The target is the enterocin A immunity protein of Lactobacillales: MKAAETDPRKQAQQLIHDLYNRLIKRENPPETVTDITDVLLQVYRKLDNEKNPAALVNRLVNYIYRVGFDNKVHFDKAEEQLIIDLGTISNRAGFNGVYRSDAGNKAQFYSVFDR

The starting design is a helical minibinder of 94 residues: MIKEAYKIIKRLAKEVKKYGTKEDTSKFKKLQFYYYFNSLVEEYYPNMPESVRKLFEKLFLILENYINAKKLSESELKELENIEKEFKKEAEKQ

Predicted structure:
């Protein structure tokens, strides 16, 4: 129980599952919501064998925020919290956690932007 | 393209100003601005001249500090407006 709850891969899969189940219940959803549910399903499946789960979850979170902003998608408070928790997992579990600790340092801009 | 990036930055700045003057903006909305902007940085920043890259850096700091703040300060709101104006000038150059 505790080990499964602290495993970032399994935590991410649970959050993805919960978000998917909430969004799929929407009646006549806009295309963007349908696209989000398709991506959630794909990421859920890929996480079983993903070598770098934090990076995959980070890409998912970036996608959700991006398309949600571009298309003015409304999320209720429970859905918002699931997305926030996904972002927290992706930042704490891998390279992003180290990168975030340097967030106020210009050096991170140059290393990210020189790529 | 600077013009393409400016169009998106203008829209983002409008939304950030709308919510940044309020004290009840949710953490989700503030994170949305932050993550959305990070995706623009990944797409546009490497190909921008130094003057535009500095504008991205200034906006990044504003949005990063905003995540845990109640609202944007008056100086941050003014700087956001100045960033938008300078972006527009850069987009209008040949």

The site lies on the target's helices, around two aromatic residues, Tyr65 and Phe69. The binder's second helix supplies most of the contacts: Phe28, Leu31, Gln32 and Tyr35 gather around target Tyr65, while Tyr36, Ser39 and Glu43 reach target Arg66. Target Phe69 meets both this helix and the first, whose Arg11 forms a salt bridge with target Asp70. All structures and binding effects described here are computed, and only experiments could confirm them. Each mutant is made from, and compared with, the best design so far, called the baseline.

The first mutant carries Glu42Gln, at a second-helix position with no stable target contact. The swap is predicted to be harmless but no improvement, so the baseline stands. The binder shifts and Gln42 rests against target Tyr99, a contact that apparently adds little.

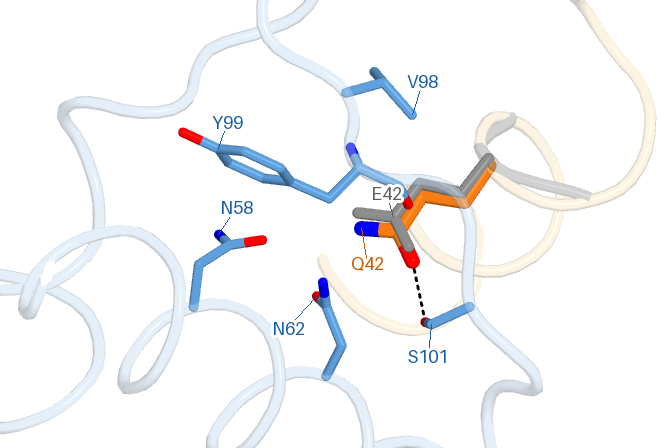
Glu42Gln is shown near target Asn62, Val98 and Tyr99, with the old binder overlaid on the new pose, the old side chain gray, the new one orange and target residues blue. Dashes in these pictures mark polar contacts in a single prediction; a bond that most other predictions lack is treated as absent in the text.

The next combines Arg11Glu, Gln32Phe and Phe60Tyr. Arg11 pairs with target Asp70, Gln32 lies against target Tyr65 and Phe69, and Phe60, in the third helix, has no regular partner. Together the swaps are predicted to be very harmful. The binder can no longer be placed reliably, so no new contacts are available to single out a cause.

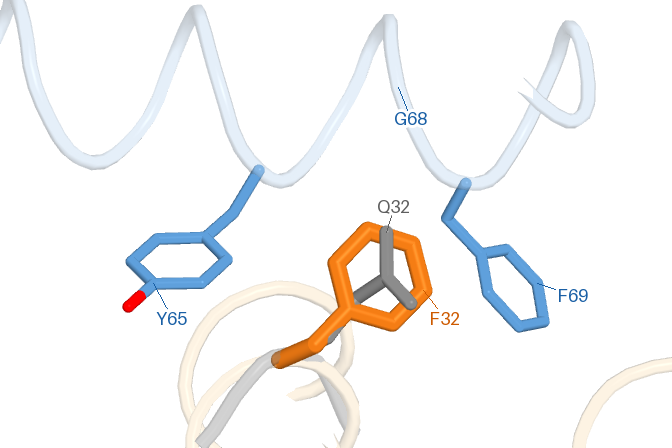
Gln32Phe is overlaid on the earlier pose beside target Tyr65, Gly68 and Phe69.

Leu12Ile, Leu31Phe and Tyr35Ile reshape three packing residues: Leu12 touches target Phe69, Leu31 target Tyr65 and Ile84, and Tyr35 target Val61 and Tyr65. This mutant is predicted to be harmful, and its placement is uncertain. All three replacements are hydrophobic, which suggests that shape matters as well as greasiness.

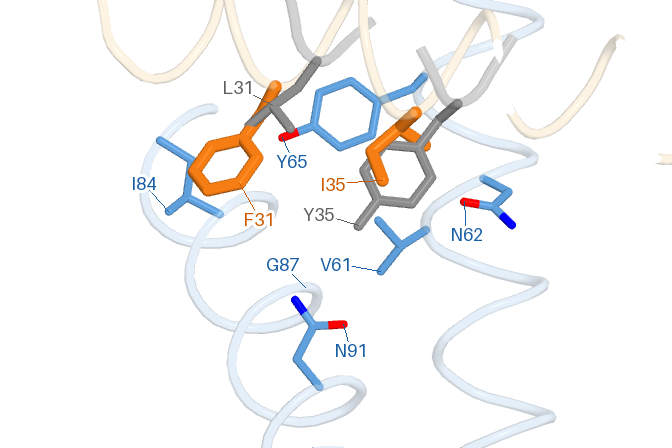
Tyr35Ile and Leu31Phe appear with target Val61, Tyr65 and Ile84.

Ile2Leu and Tyr36Ile come next. Ile2 makes no lasting contact, whereas Tyr36 lies against target Arg66, Phe69 and Asp70 and hydrogen-bonds to the aspartate. The pair is predicted to be helpful, and both swaps enter the baseline. In a shifted pose, Ile36 keeps the contacts with Arg66 and Phe69 but gives up Asp70. A smaller side chain may let the helix settle better, though this mutant alone cannot apportion the credit.

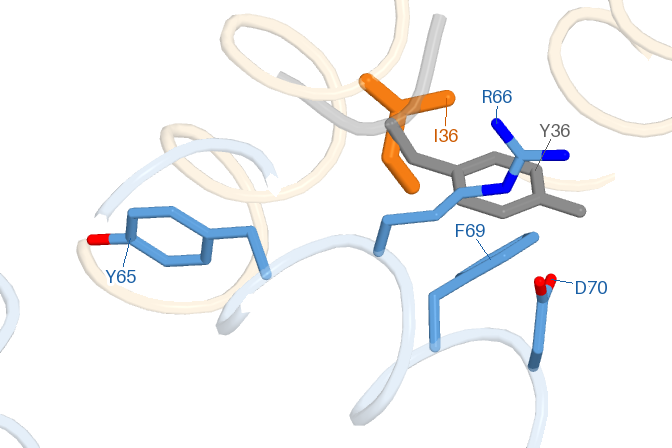
Tyr36Ile is shown among target Tyr65, Arg66, Phe69 and Asp70.

Gln32Val, Tyr35Thr and Asn38Ile all alter the second helix. In the new baseline, Gln32 hydrogen-bonds to the backbone of target Tyr65, Tyr35 supplements its packing with hydrogen bonds to target Asn91 and the Gly87 backbone, and Asn38 touches target Phe109. The predicted effect is severely harmful, with no dependable pose. Short, branched side chains probably cannot reach the same partners.

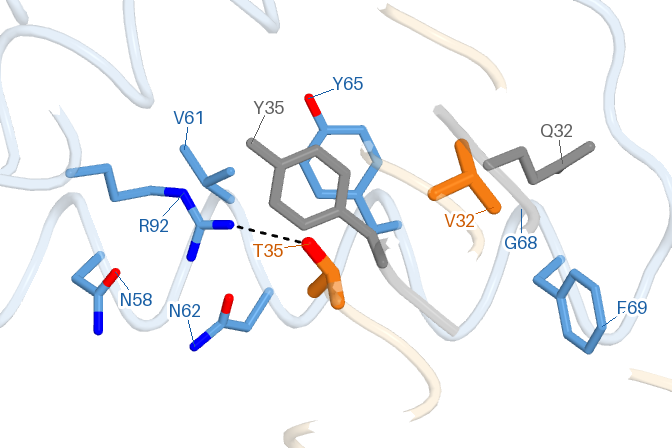
Tyr35Thr and Gln32Val are drawn with target Val61, Asn62, Tyr65 and Phe69.

Phe33Asp replaces a second-helix ring that only grazes target Phe69. It is predicted to be very harmful and leaves the binder's position unresolved. So slight a contact hardly explains the loss; perhaps the ring also supports the binder's fold, or aspartate, a poor helix former, unsettles this segment.

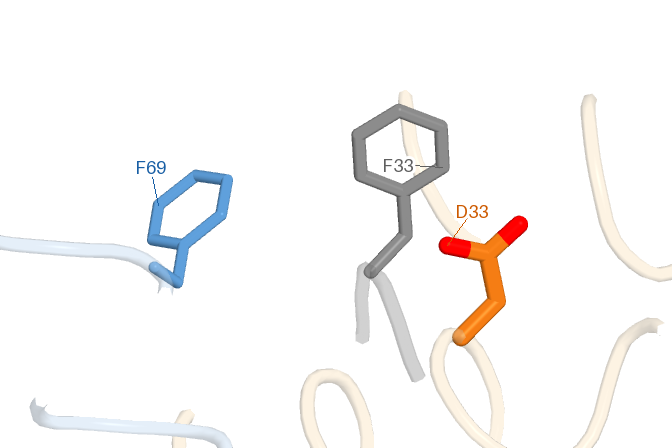
Phe33Asp appears beside target Phe69.

In the first helix, Ile8Lys puts a charge where isoleucine just brushes target Arg66. The prediction is that the swap is harmless, without benefit, and it is not kept. The pose shifts, with Lys8 near the likewise positive Arg66. Flexible side chains and surrounding water may soften the repulsion.

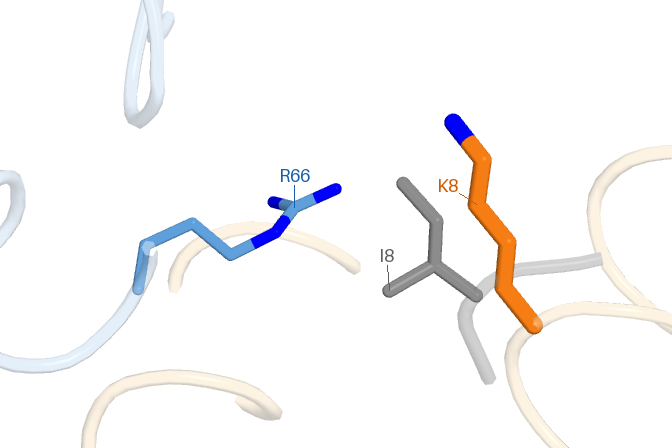
Ile8Lys is shown with target Arg66.

Arg11Glu and Phe60Tyr now return alongside Tyr34Val. Arg11 touches target Phe69 and pairs with target Asp70, Phe60 now lies against target Phe109 and Phe113, and Tyr34 has no steady partner. This combination is predicted to be helpful, and all three swaps are carried forward. The binder moves so that its Glu11 and Glu15 both form salt bridges with target Lys72, while its Glu11 and Leu12 touch Phe69. Tyr60 retains Phe109, and Val34 skims target Gln108 and Phe109. The new charge pairs plausibly contribute. The result also casts suspicion on Gln32Phe in the earlier triple mutant, although the backgrounds differ.

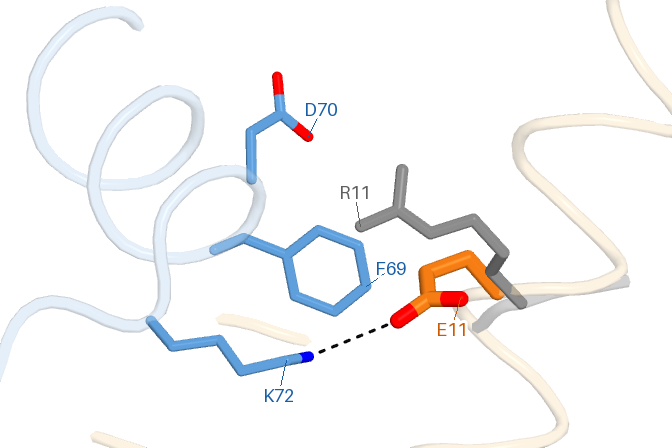
Arg11Glu is drawn with target Phe69, Asp70 and Lys72.

Ile36Tyr restores the original ring where isoleucine contacts target Arg66 and Phe69. The reversal is predicted to be strongly harmful. Tyr36 holds only Phe69, and the binder shifts: its Glu57 gains target Phe109, but its Glu11 leaves Phe69 and its Glu15 loses target Lys72. This single swap supports a preference for isoleucine, probably because the larger ring displaces neighboring contacts.

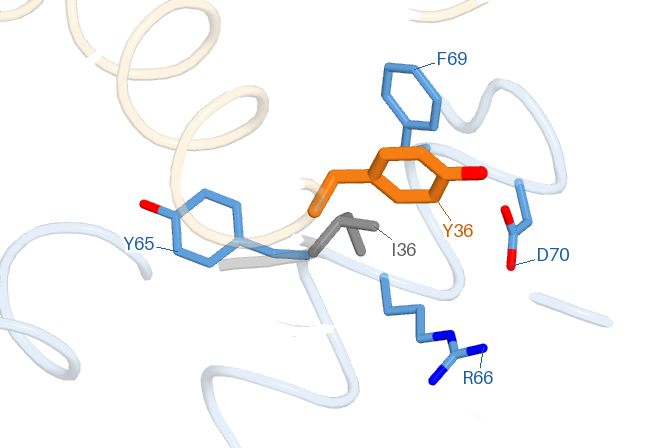
Ile36Tyr appears among target Tyr65, Arg66, Phe69 and Asp70.

Gln32Leu exchanges an amide for a hydrocarbon of similar size. The glutamine lies against target Tyr65 and Phe69 and hydrogen-bonds to the Tyr65 backbone. A very harmful effect is predicted. Leucine touches both rings but cannot make that bond, and binder Glu15 and Phe33 lose target Lys72 and Phe69, respectively. The hydrogen bond seems to provide an anchor that packing cannot replace.

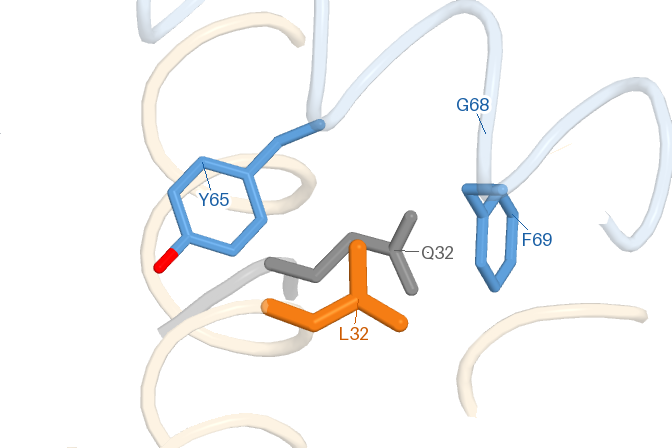
Gln32Leu is shown beside target Tyr65, Gly68 and Phe69.

Another mutant joins Glu15Arg, Phe28Asn and Tyr45Arg. Glu15 contacts target Phe69 and Lys72, Tyr45 touches target Phe113, and Phe28 sits in a pocket of target Tyr65, Phe75, Glu80, Ile83 and Ile84. The set is predicted to be severely harmful, and no reliable pose emerges. Emptying the pocket and facing Lys72 with a positive charge are both plausible causes.

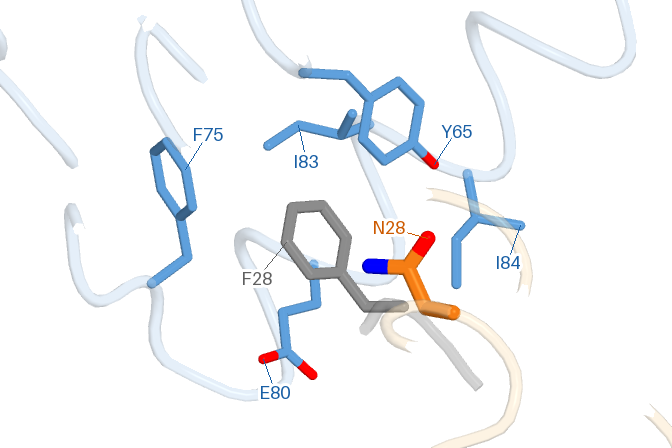
Phe28Asn is overlaid on the earlier pose among target Tyr65, Phe75, Glu80, Ile83 and Ile84.

Phe28Lys changes only the residue in that pocket. It too is predicted to be very harmful, again without a trustworthy placement. Although lysine could in principle pair with target Glu80, the largely nonpolar walls probably suit a broad ring better than a thin, charged chain.

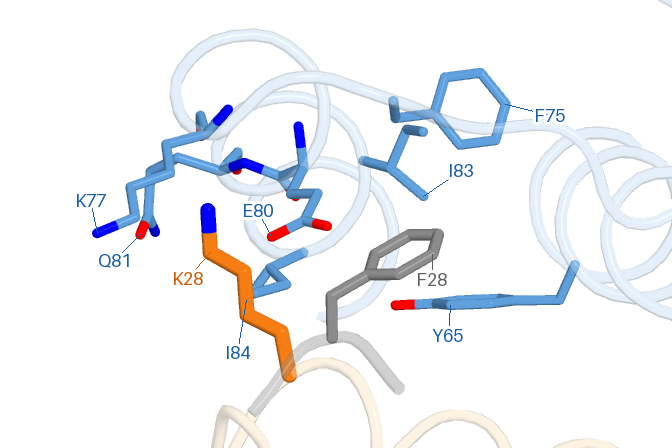
Phe28Lys is overlaid on the earlier pose near target Tyr65, Phe75, Glu80 and Ile84.

Phe56Gly removes a third-helix ring that has no persistent target contact. The swap is predicted to be harmless, leaving the design about level and the baseline unchanged. The pose shifts, but glycine makes no contact either, so the position appears to contribute little to the interface.

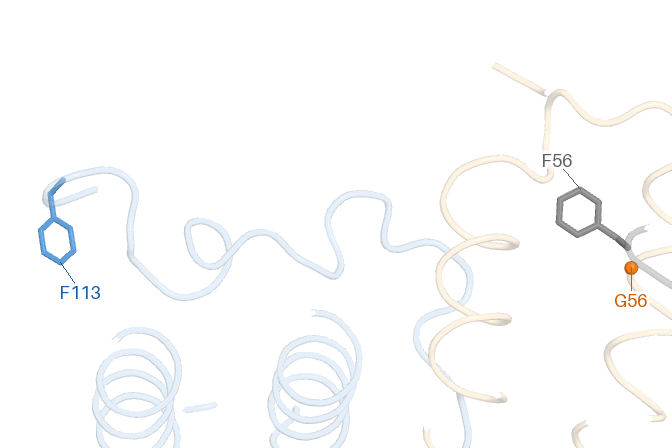
Phe56Gly is drawn with target Phe113.

Glu11Lys, Leu31Tyr and Ile36Lys are tried together. Glu11 contacts target Phe69 and Lys72, Leu31 target Tyr65 and Ile84, and Ile36 target Arg66 and Phe69. The mutant is predicted to be strongly harmful. Tyr31 keeps the leucine's partners, but neither new lysine holds a contact. As the binder shifts, it also loses its Leu12 packing, Glu15 salt bridge and Gln32 hydrogen bond. Repulsion from target Lys72 and Arg66 is a likely contributor.

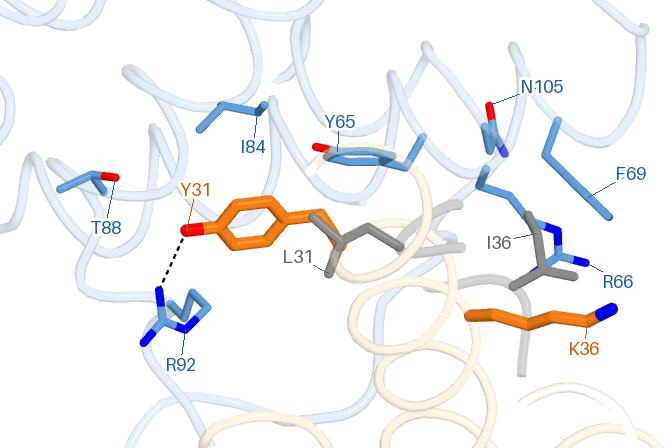
Leu31Tyr and Ile36Lys appear with target Tyr65, Arg66, Phe69 and Ile84.

Phe33Ile puts a branched hydrocarbon in place of a ring that now rests against target Phe69. The predicted effect is harmful. Ile33 makes no steady contact, and in the altered pose binder Glu11 loses its salt bridge to target Lys72. Hydrophobic character alone seems insufficient without the ring's shape and reach.

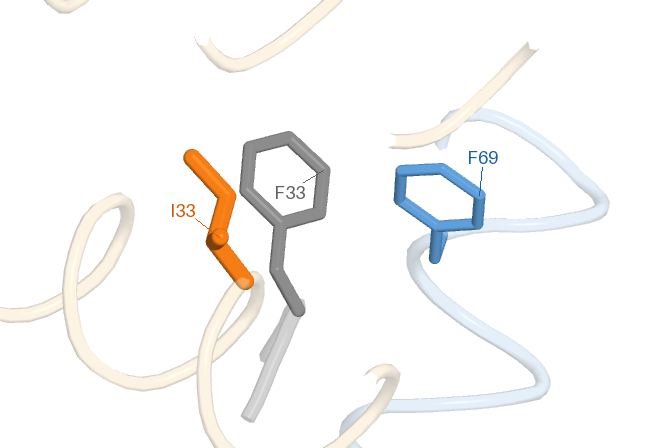
Phe33Ile is shown next to target Phe69.

Phe28Glu substitutes an acid for the ring in the pocket around target Tyr65 and Phe75. This is predicted to be very harmful. Glu28 touches only target Ile84, perhaps repelled by target Glu80 and costly to bury. The displaced binder gains contacts through Ile36, Ser39 and Glu43, but loses its Glu15 salt bridge, its Gln32 hydrogen bond and the contact of Leu31 with Ile84.

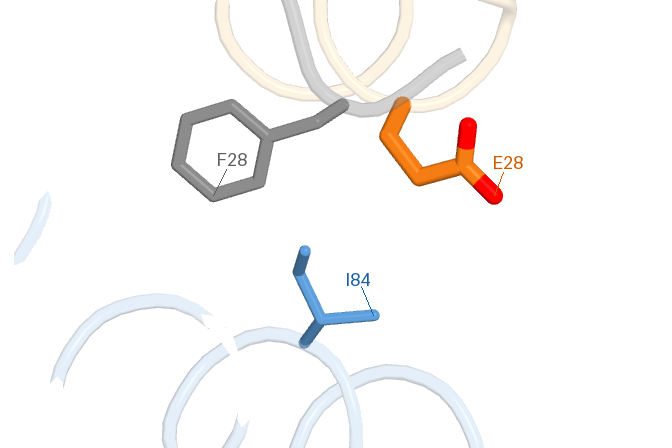
Phe28Glu appears beside target Ile84, with the old binder overlaid on the new pose.

Phe28Tyr adds a hydroxyl to the same pocket-filling ring. The swap is predicted to be helpful and joins the baseline. After a shift in pose, Tyr28 contacts target Tyr65, Phe75, Glu80 and Ile83, though no longer Ile84. Aromatic packing is preserved, and the hydroxyl may suit the polar edge near Glu80, but no new hydrogen bond appears to explain the gain.

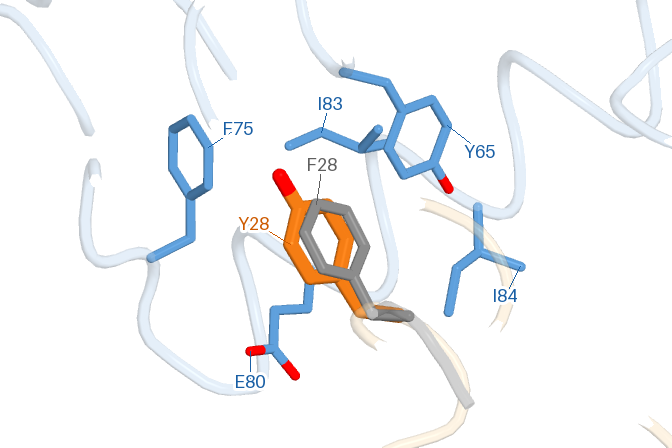
Phe28Tyr is drawn among target Tyr65, Phe75, Glu80, Ile83 and Ile84.

Leu63Phe and Glu64Gly alter the third helix, where Leu63 has no regular target contact and Glu64 just reaches target Ala103. The pair is predicted to be severely harmful. Neither new residue engages the target, yet the binder moves, its Glu15 leaving target Phe69 and Lys72 and its Leu31 leaving target Tyr65. The effect is presumably indirect, through added bulk or a helix loosened by glycine.

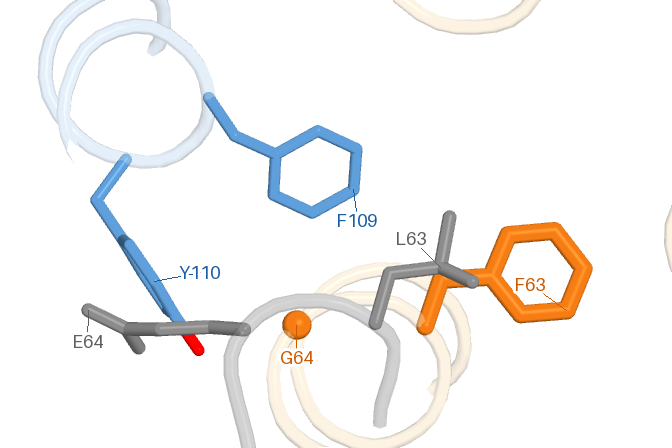
Glu64Gly and Leu63Phe are shown with target Phe109 and Tyr110, the old binder overlaid on the new pose.

Phe33Trp enlarges the ring that lies against target Phe69. It is predicted to be harmful. Trp33 only grazes Phe69 in the shifted pose, although binder Asn38 gains target Val98. Taken with the aspartate and isoleucine mutants, this suggests that the position favors a ring of phenylalanine's size.

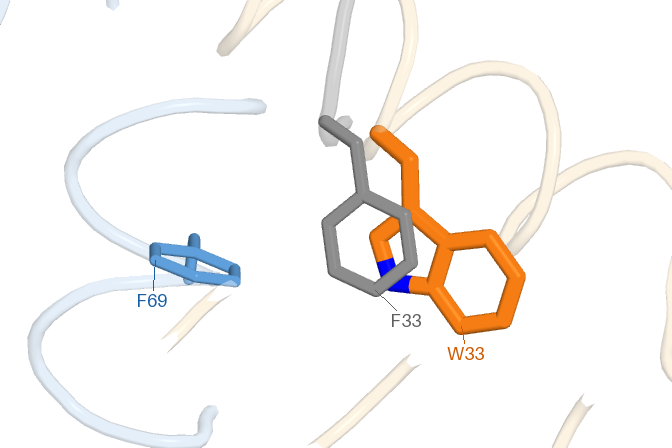
Phe33Trp appears with target Phe69.

The best design overall carries Ile2Leu, Arg11Glu, Phe28Tyr, Tyr34Val, Tyr36Ile and Phe60Tyr. It is predicted to be far better than the start, with a confidently modelled interface.

Its sequence is: MLKEAYKIIKELAKEVKKYGTKEDTSKYKKLQFVYIFNSLVEEYYPNMPESVRKLFEKLYLILENYINAKKLSESELKELENIEKEFKKEAEKQ

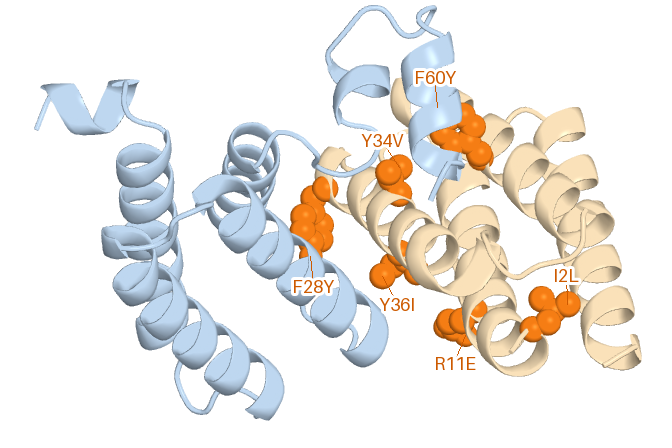
The final complex shows the target in pale blue and the binder in pale orange, with orange spheres marking side chains that differ from the start.

Against this target, the predictions favor a binder whose second helix fits closely around target Tyr65 and Phe69. Binder position 28 calls for an aromatic ring, preferably tyrosine, in the pocket beside Tyr65. Position 32 favors glutamine, which packs and also bonds to the target backbone, while 33 favors phenylalanine and 36 a compact hydrophobic isoleucine, both against Phe69. Binder Leu31 and Tyr35 complete the packing around Tyr65, although neither was varied alone.

Around this core, the favored design has glutamates at 11 and 15 to pair with target Lys72, and Leu12 against target Phe69. Its Lys27 touches target Ile84, and its Phe37, Asn38 and Tyr60 gather on target Phe95, with Asn38 also bonding to the backbone of target Gly94. The predictions argue against a charge at 28, loss of the amide at 32, aspartate, isoleucine or tryptophan at 33, and tyrosine at 36. Less certainly, since the evidence comes from combined swaps, they discourage positive charges at 11, 15 and 36, and added bulk at 63 together with glycine at 64.